User: The only tryptophan in the flagellar secretion chaperone FliS, from Paenibacillaceae, lies in the site covered by a 63-residue minibinder.

The target sequence is: MASQNISAYQSYQKNKYETASPHRLILMLYNGAVQYAMRAQRAIQSGDVKETNQYIQKTQAILYELISSLNEKEGGELARNLKNLYLYIIDRLIQANIKKNPDYIEEIIGHLNELKSAWEQIGKEVSLG

The starting binder is: MSIFGKLMAAALAKGESEAEFLNKYASAKAGNLSDEQKERFKSLVEEFKKDNGLTDEEVDALN

Here is the predicted structure of the unmutated complex.
């Protein structure tokens, strides 16, 4: 009992430092994805094909890394649903780039902000970081 | 209903509590990240900072 309580306290301290870093990193990735998507939207509106391709690719790179880091063992069906959501956003980015249509990007920004807001709230309530 | 709300509603319909759903969501995204995965995340954050001319302090202010 006493040994288990000490171990739990030490594990809490270690997890606080490690968990804070992963939560913050993912939040920064969402911020980056939103900013890159906004830049892609502005590039589409200005007719800058090179910048459009560049910023769409950077947005997609963040989403692919978020997919690759999903823990399907711990997250089960929820992790698979998140993967499908990220893949849907990646497909919408492809369509936005093909059509050069900023409305597609507006939809994408909405999804990314929703994911960001949910992650912010989870950090507050479960103390991940 | 948002996509996050649809995912939560599906979990609740299967008998999960809200707390169980939130813990699974956090674990799916941040549970057991390897050092290699953390380094790839950091690399992407550094690229974002470079592209925007941001310092670590300025990136933290975006949160």
């Amino acid at each position: 009992m006493a040994s288990q309580n000490i171990s739990a306290y030490q594990s809490y301290q270690k997890n606080k430092y490690e968990t804070a870093s992963p939560h913050r990193l993912i939040l920064m990735l969402y911020n980056g994805a939103v900013q890159y998507a906004m830049r892609a939207q502005r590039a589409i509106q200005s007719g800058d094909v090179k910048e459009t391709n560049q910023y769409i690719q950077k947005t997609q790179a963040i989403l692919y890394e978020l997919i690759s880091s999903l823990n399907e063992k711990e997250g089960g069906e929820l992790a698979r649903n998140l993967k499908n959501l990220y893949l849907y956003i990646i497909d919408r980015l492809i369509q936005a780039n093909i059509k050069k249509n900023p409305d597609y990007i507006e939809e994408i920004i909405g999804h990314l902000n929703e994911l960001k807001s949910a992650w912010e709230q989870i950090g507050k309530e479960v103390s991940l970081g | 209903m948002s996509i996050f709300g649809k995912l939560m509603a599906a979990a609740l319909a299967k008998g999960e509590s809200e707390a169980e759903f939130l813990n699974k969501y956090a674990s799916a995204k941040a549970g057991n990240l390897s050092d290699e995965q953390k380094e790839r995340f950091k690399s992407l954050v550094e690229e974002f900072k470079k592209d925007n001319g941001l310092t670590d302090e300025e990136v933290d202010a975006l949160n």

How does the binder sit there?

Advisor: Its second helix lies against that tryptophan, the target's Trp119, while its third runs past the target's Leu25, Leu29 and Tyr36. All structures and binding outcomes here are computed, not measured. Each mutant is built on the best design so far, the incumbent, and compared with it.

User: What's the predicted outcome of changing the binder's Ser2 to Thr?

Advisor: No meaningful shift. Either small hydroxyl side chain rests against the target's Glu114 from this terminal loop, so the extra methyl seems to add little. Ser2 stays.

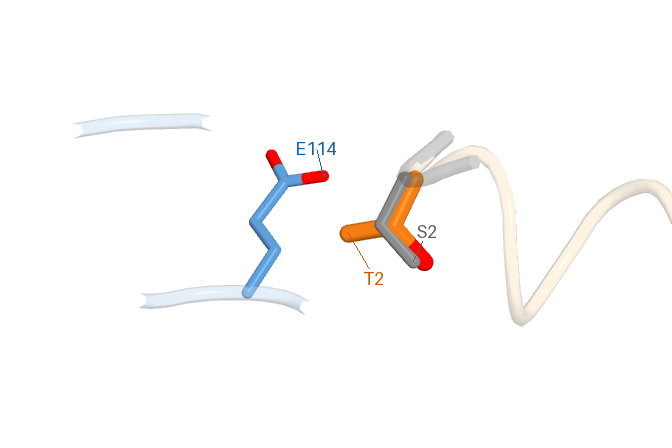
Ser2 to Thr beside the target's Glu114, with the old side chain gray, the new one orange and target residues blue. Dashes in these pictures mark polar contacts in a single prediction; the text goes by what most predictions agree on, which may be fewer bonds.

User: Is Gly31 to Asn a favourable mutation?

Advisor: No, it is predicted to be unfavourable. The binder's Gly31 sits in a loop and makes a backbone hydrogen bond to the target's Asn71. The asparagine cannot be placed reliably, so the cause is uncertain, though the loop may need glycine's flexibility. Gly31 stays.

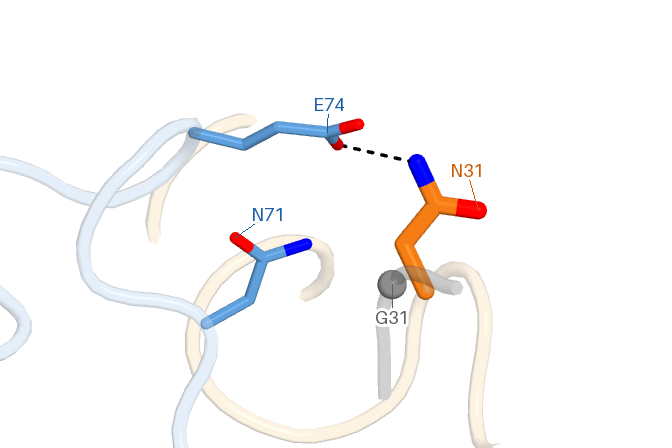
Gly31 to Asn, with the target's Asn71 and Glu74.

User: Up, down or flat: how does Asn52 to Tyr affect binding?

Advisor: Up, in the prediction. On the binder's third helix, Asn52 hydrogen-bonds to the target's Arg39. Tyrosine instead bonds to the backbone of the target's Gln35 and packs against Gln35 and Tyr36. A broad ring with a polar tip plausibly suits this partly polar surface. This mutant becomes the incumbent.

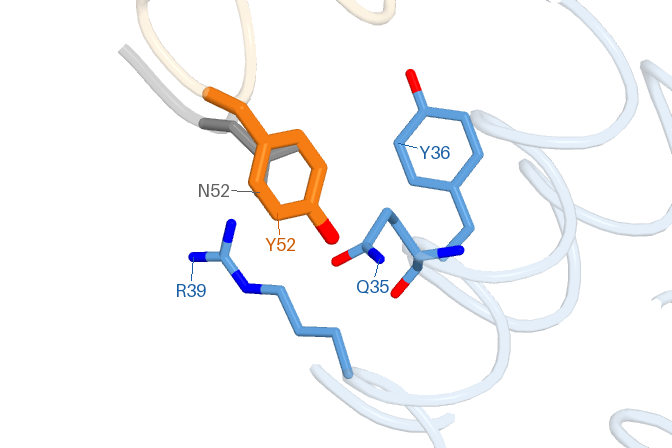
Asn52 to Tyr, with the target's Gln35, Tyr36 and Arg39.

User: With Tyr52 in place, does Ser2 to Thr represent an improvement?

Advisor: No, predicted binding is neither better nor worse. Threonine again keeps serine's contact with the target's Glu114. Elsewhere, the binder's Glu46 gains a hydrogen bond to the target's Tyr17, while the binder's Ile3 leaves the target's His111. Ser2 stays.

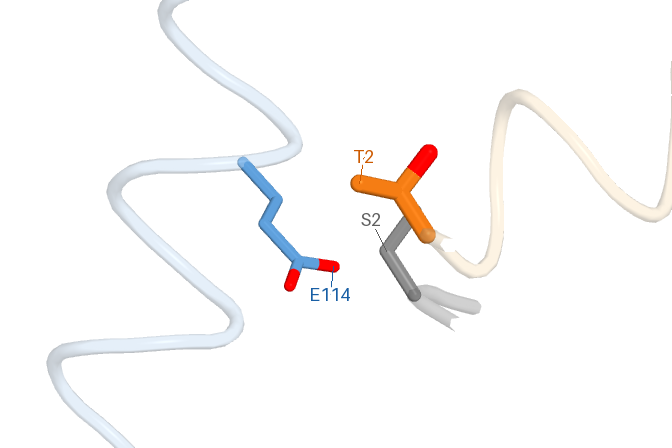
Ser2 to Thr, next to the target's Glu114.

User: Is Val45 to Ile an upgrade or a downgrade?

Advisor: Neither; it is a predicted sideways move. From the binder's third helix, valine touches the target's Met28 and Leu29, and isoleucine also reaches Tyr17 and Leu25. However, the binder's Lys29 loses packing against the target's Ile26 and Tyr30, which may offset that gain. Val45 stays.

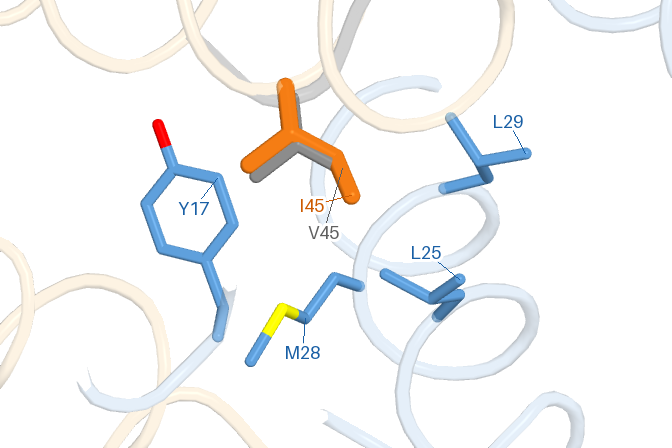
Val45 to Ile, among the target's Tyr17, Leu25, Met28 and Leu29.

User: How does the Lys24 to His mutant compare with the incumbent?

Advisor: It is predicted to bind more weakly. Lys24, on the binder's second helix, only grazes the target's Gly75 and Leu78, and histidine grazes just Leu78. Such faint contacts do not explain the drop. Lys24 stays.

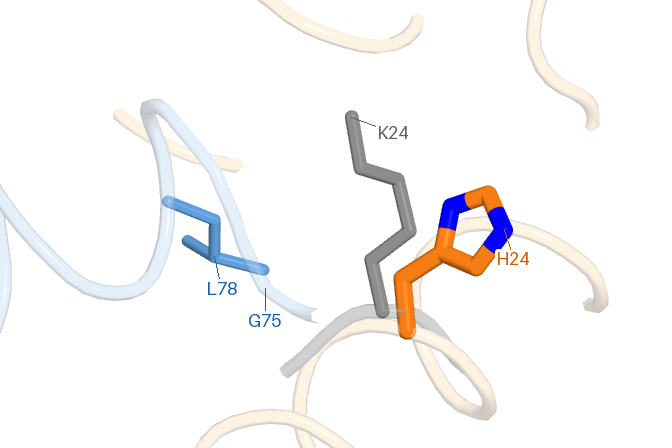
Lys24 to His, near the target's Gly75 and Leu78.

User: What comes of Phe48 to Met?

Advisor: No meaningful shift is predicted. The ring on the binder's third helix covers the target's Asn31, Gly32, Gln35 and Tyr36. Methionine keeps Gly32, Tyr36 and the backbone hydrogen bond to Tyr36, so a flexible chain can apparently stand in here despite covering less. Phe48 stays.

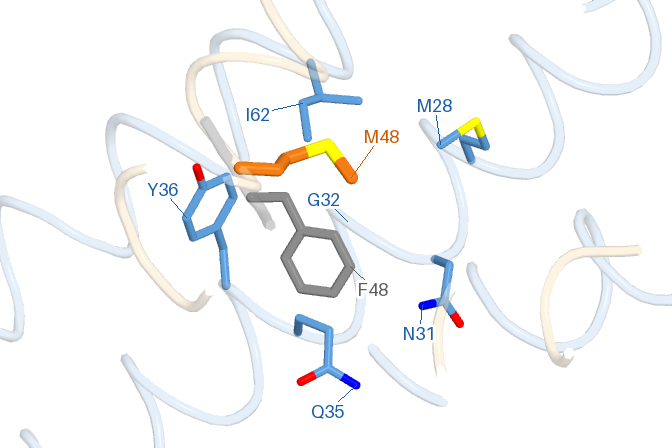
Phe48 to Met, with the target's Asn31, Gly32, Gln35 and Tyr36.

User: Would Asp60 to Ala be favourable?

Advisor: It is predicted to be neutral. Asp60, on the binder's fourth helix, forms a salt bridge with the target's Arg24, whereas alanine merely brushes Arg24 and its neighbours. That charge pair seems dispensable, perhaps because water competes for it. Asp60 stays.

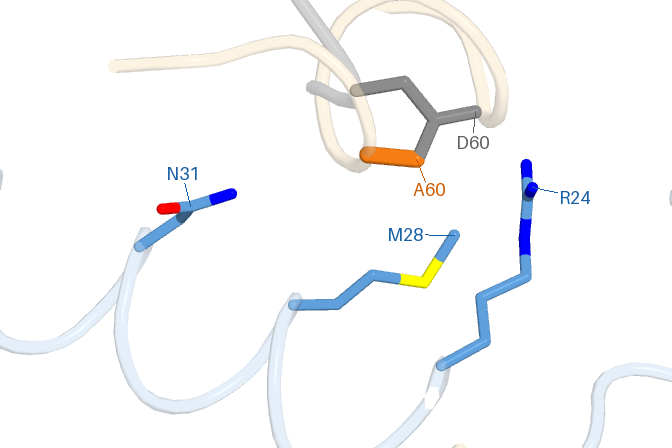
Asp60 to Ala, near the target's Arg24, Met28 and Asn31.

User: Does Arg40 to Lys send binding up, send it down or leave it flat?

Advisor: Flat, as modelled. Arg40, on the binder's third helix, both packs against the target's Glu65 and forms a salt bridge with it. Lysine loses the bridge but keeps the packing and the positive charge, which may be enough. Arg40 stays.

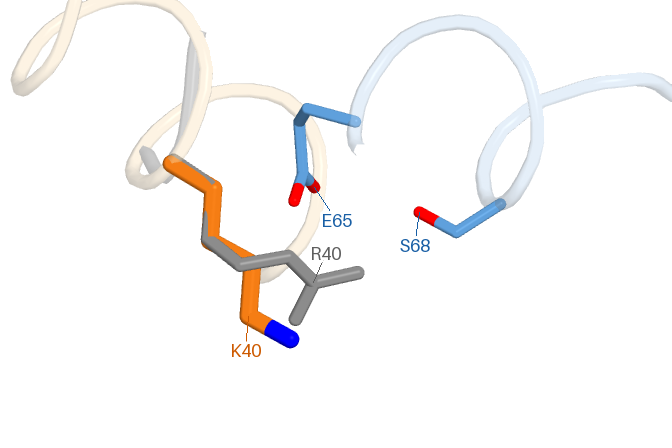
Arg40 to Lys, beside the target's Glu65 and Ser68.

User: Is Asp56 to Tyr an improvement?

Advisor: No, the prediction is neither better nor worse. Both residues touch the target's Lys16, Tyr17 and Met28 from the binder's fourth helix, and tyrosine adds a hydrogen bond to the Lys16 backbone. The binder's Val59 meanwhile loses its backbone bond to the target's Asn31, possibly cancelling the benefit. Asp56 stays.

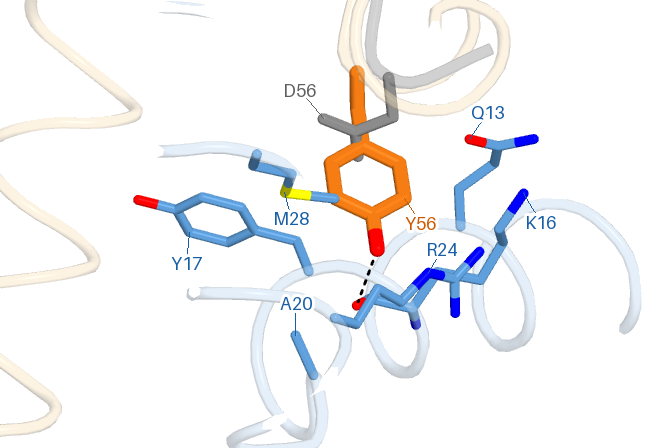
Asp56 to Tyr, with the target's Lys16, Tyr17 and Met28.

User: Upgrade or downgrade: Asp51 to Glu?

Advisor: A predicted upgrade. On the binder's third helix, aspartate hydrogen-bonds to the target's Tyr36 and pairs with its Lys58. Glutamate gives up Tyr36 but forms salt bridges with both Arg39 and Lys58, and also packs against and hydrogen-bonds to Tyr55. The extra methylene likely carries the charge further into this basic patch. This mutant is the new incumbent.

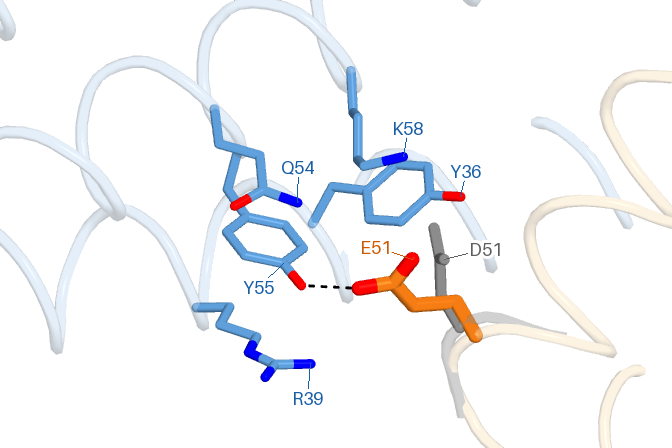
Asp51 to Glu, among the target's Tyr36, Arg39, Tyr55 and Lys58.

User: How does Glu51 to Leu fare against that incumbent?

Advisor: It is expected to bind more weakly. Leucine lies against the target's Tyr36, Tyr55 and Lys58, but cannot make glutamate's salt bridges or hydrogen bond. Nonpolar contact seems a poor substitute beside these positive charges. Glu51 stays.

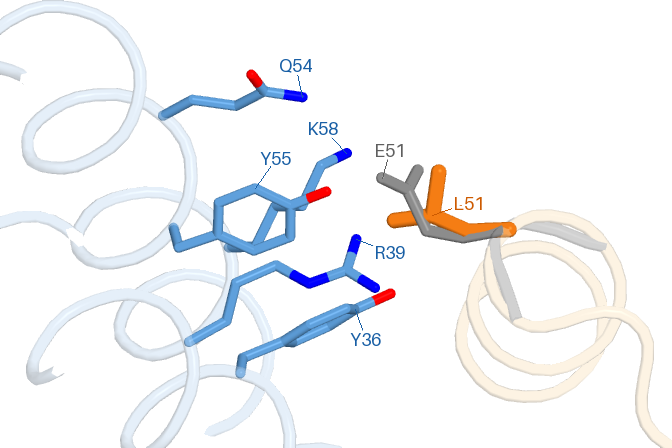
Glu51 to Leu, with the target's Tyr36, Arg39, Tyr55 and Lys58.

User: What's the outcome of Glu51 to Ile?

Advisor: A reduction in predicted binding. Isoleucine touches the target's Tyr36 and Lys58, losing Tyr55 along with the salt bridges. The binder's Phe48 regains its backbone bond to Tyr36, but that apparently cannot make up for the missing carboxylate. Glu51 stays.

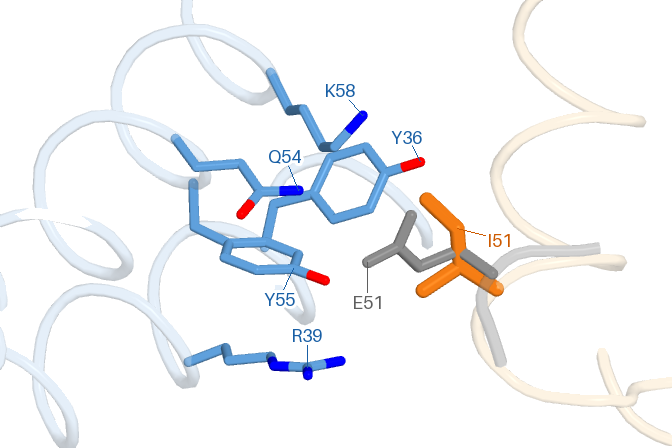
Glu51 to Ile, facing the target's Tyr36, Arg39, Tyr55 and Lys58.

User: Is Lys42 to Val a favourable change?

Advisor: Neither favourable nor harmful, by prediction. Lysine and valine both meet the target's Leu25 from the binder's third helix. Leucine offers only a nonpolar surface, so lysine's carbon chain probably supplies the contact, and valine can do likewise. Lys42 stays.

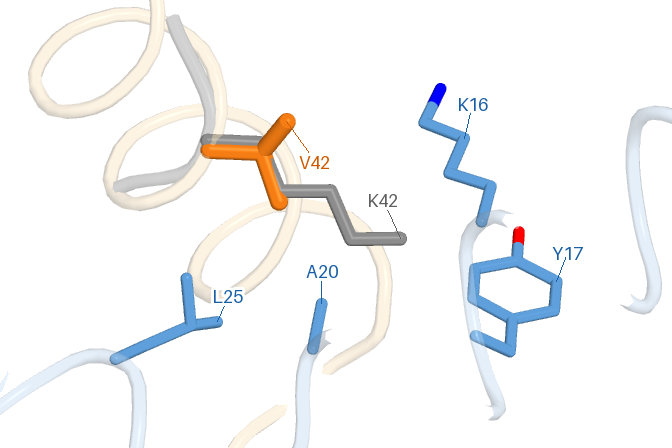
Lys42 to Val, near the target's Tyr17 and Leu25.

User: Up, down or flat for Val59 to Ala?

Advisor: Down, as computed. Valine, on the binder's fourth helix, packs against the target's Met28. Alanine keeps the backbone hydrogen bond to the target's Asn31 but falls short of Met28, and the binder's Asp56 loses that contact too. Leaving the methionine less covered is the likely cost. Val59 stays.

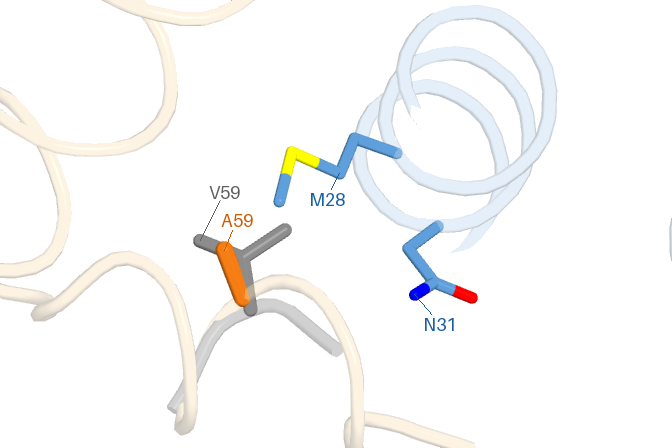
Val59 to Ala, beside the target's Met28 and Asn31.

User: Does Asn32 to Lys improve binding?

Advisor: No, predicted binding is essentially unchanged. This binder loop residue skims the target's Asn71 and Glu74 as asparagine, and only Asn71 as lysine. The new positive charge forms no salt bridge with Glu74. Asn32 stays.

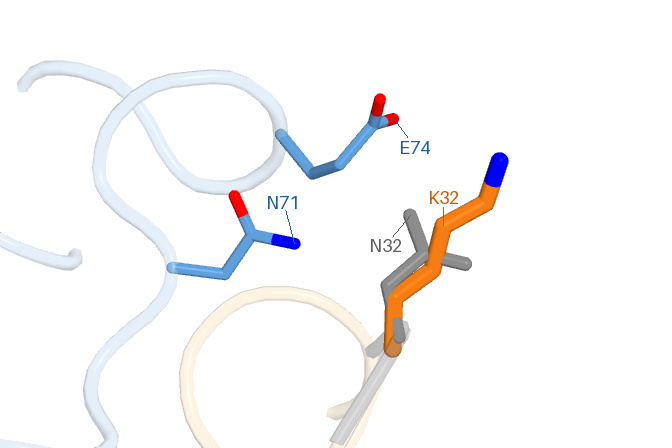
Asn32 to Lys, near the target's Asn71 and Glu74.

User: Is Phe48 to Leu an upgrade or a downgrade?

Advisor: A large predicted downgrade. Leucine keeps the target's Gly32 and Tyr36 but loses Gln35, and the binder's Lys29 loses packing against the target's Ile26 and Tyr30. Methionine loses those too without a penalty, albeit in the earlier Asp51 design, so these contacts alone do not explain it. Perhaps branched leucine fits over the glycine less well than a flat ring or a flexible chain. Phe48 stays.

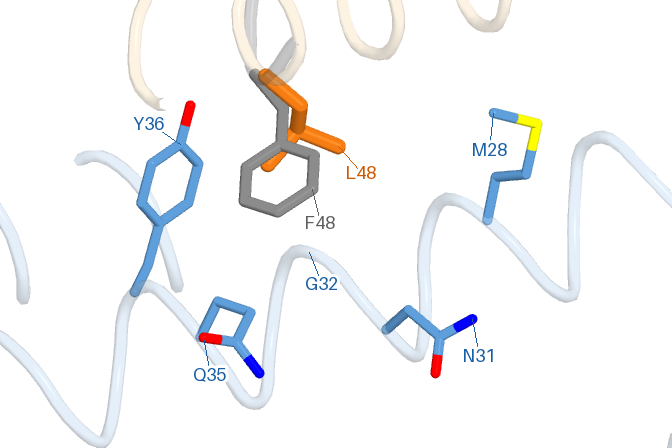
Phe48 to Leu, over the target's Gly32, Gln35 and Tyr36.

User: How does Tyr52 to His compare with the incumbent?

Advisor: Its modelled binding is weaker. Histidine still touches the target's Tyr36, but trades the Gln35 packing and backbone bond for a hydrogen bond and packing with Arg39. The original asparagine also bonds to Arg39 and also trails tyrosine, suggesting that Gln35 is the more valuable partner. Tyr52 stays.

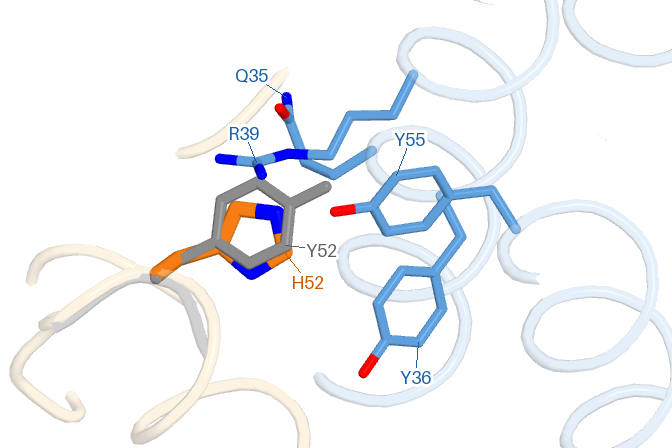
Tyr52 to His, with the target's Gln35, Tyr36 and Arg39.

User: What's the outcome of Leu7 to Trp?

Advisor: A large predicted improvement. From the binder's first helix, leucine touches the target's Leu78 and Asn81. Tryptophan keeps both and extends to Leu82 and Leu85, so its broad ring probably covers a hydrophobic patch that leucine leaves underused. This mutant becomes the incumbent.

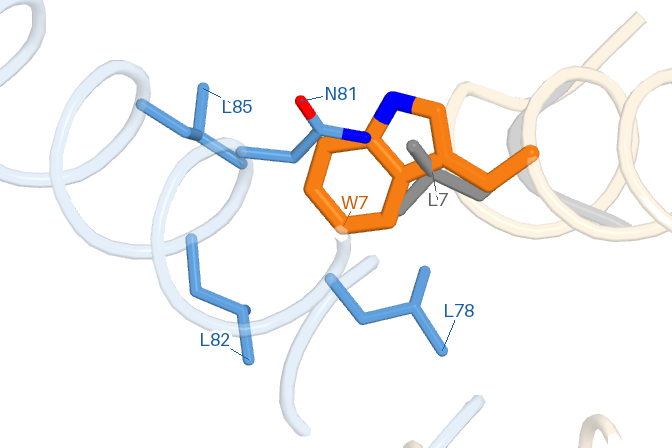
Leu7 to Trp, against the target's Leu78, Asn81, Leu82 and Leu85.

User: Which design is best overall?

Advisor: That one, which carries Leu7 to Trp, Asp51 to Glu and Asn52 to Tyr. It is predicted to bind far better than the starting design, with a confidently modelled interface.

Its sequence is: MSIFGKWMAAALAKGESEAEFLNKYASAKAGNLSDEQKERFKSLVEEFKKEYGLTDEEVDALN

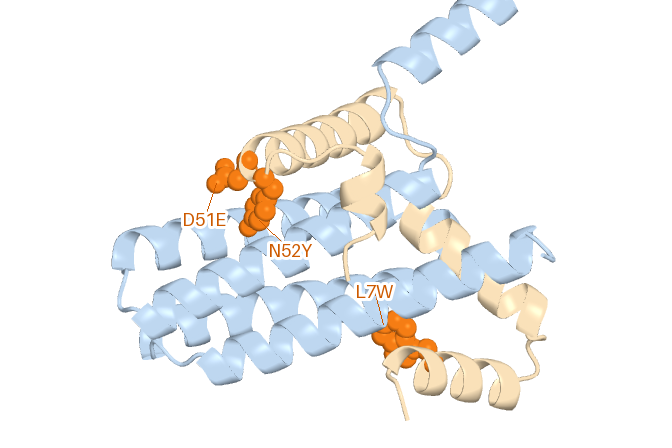
The final complex, with the target pale blue, the binder pale orange and the side chains that differ from the start as orange spheres.

User: So what does this target want from a binder?

Advisor: The predictions favour aromatic coverage at several binder positions: tryptophan at 7 over the target's leucine patch, phenylalanine at 48 over its Gly32 and Tyr36, with methionine tolerated, and tyrosine at 52 reaching its Gln35. They also favour valine at 59 against the target's Met28, and glutamate at 51. That glutamate keeps its hydrogen bond to the target's Tyr55 in the final model, though its salt bridges do not appear there, making them less certain.

The binder's Tyr25 and Lys29 cover the target's Trp119, and the binder's Phe41 lies against the target's Leu25, Ile26 and Leu29. These look central, but no mutant tests them. Binder positions 2, 32, 40, 42, 45, 56 and 60 accept the substitutions tried without a predicted gain.

The choices to avoid, by these predictions, are leucine at 48, leucine or isoleucine at 51, histidine at 24 or 52, alanine at 59, and asparagine in place of the loop glycine at 31.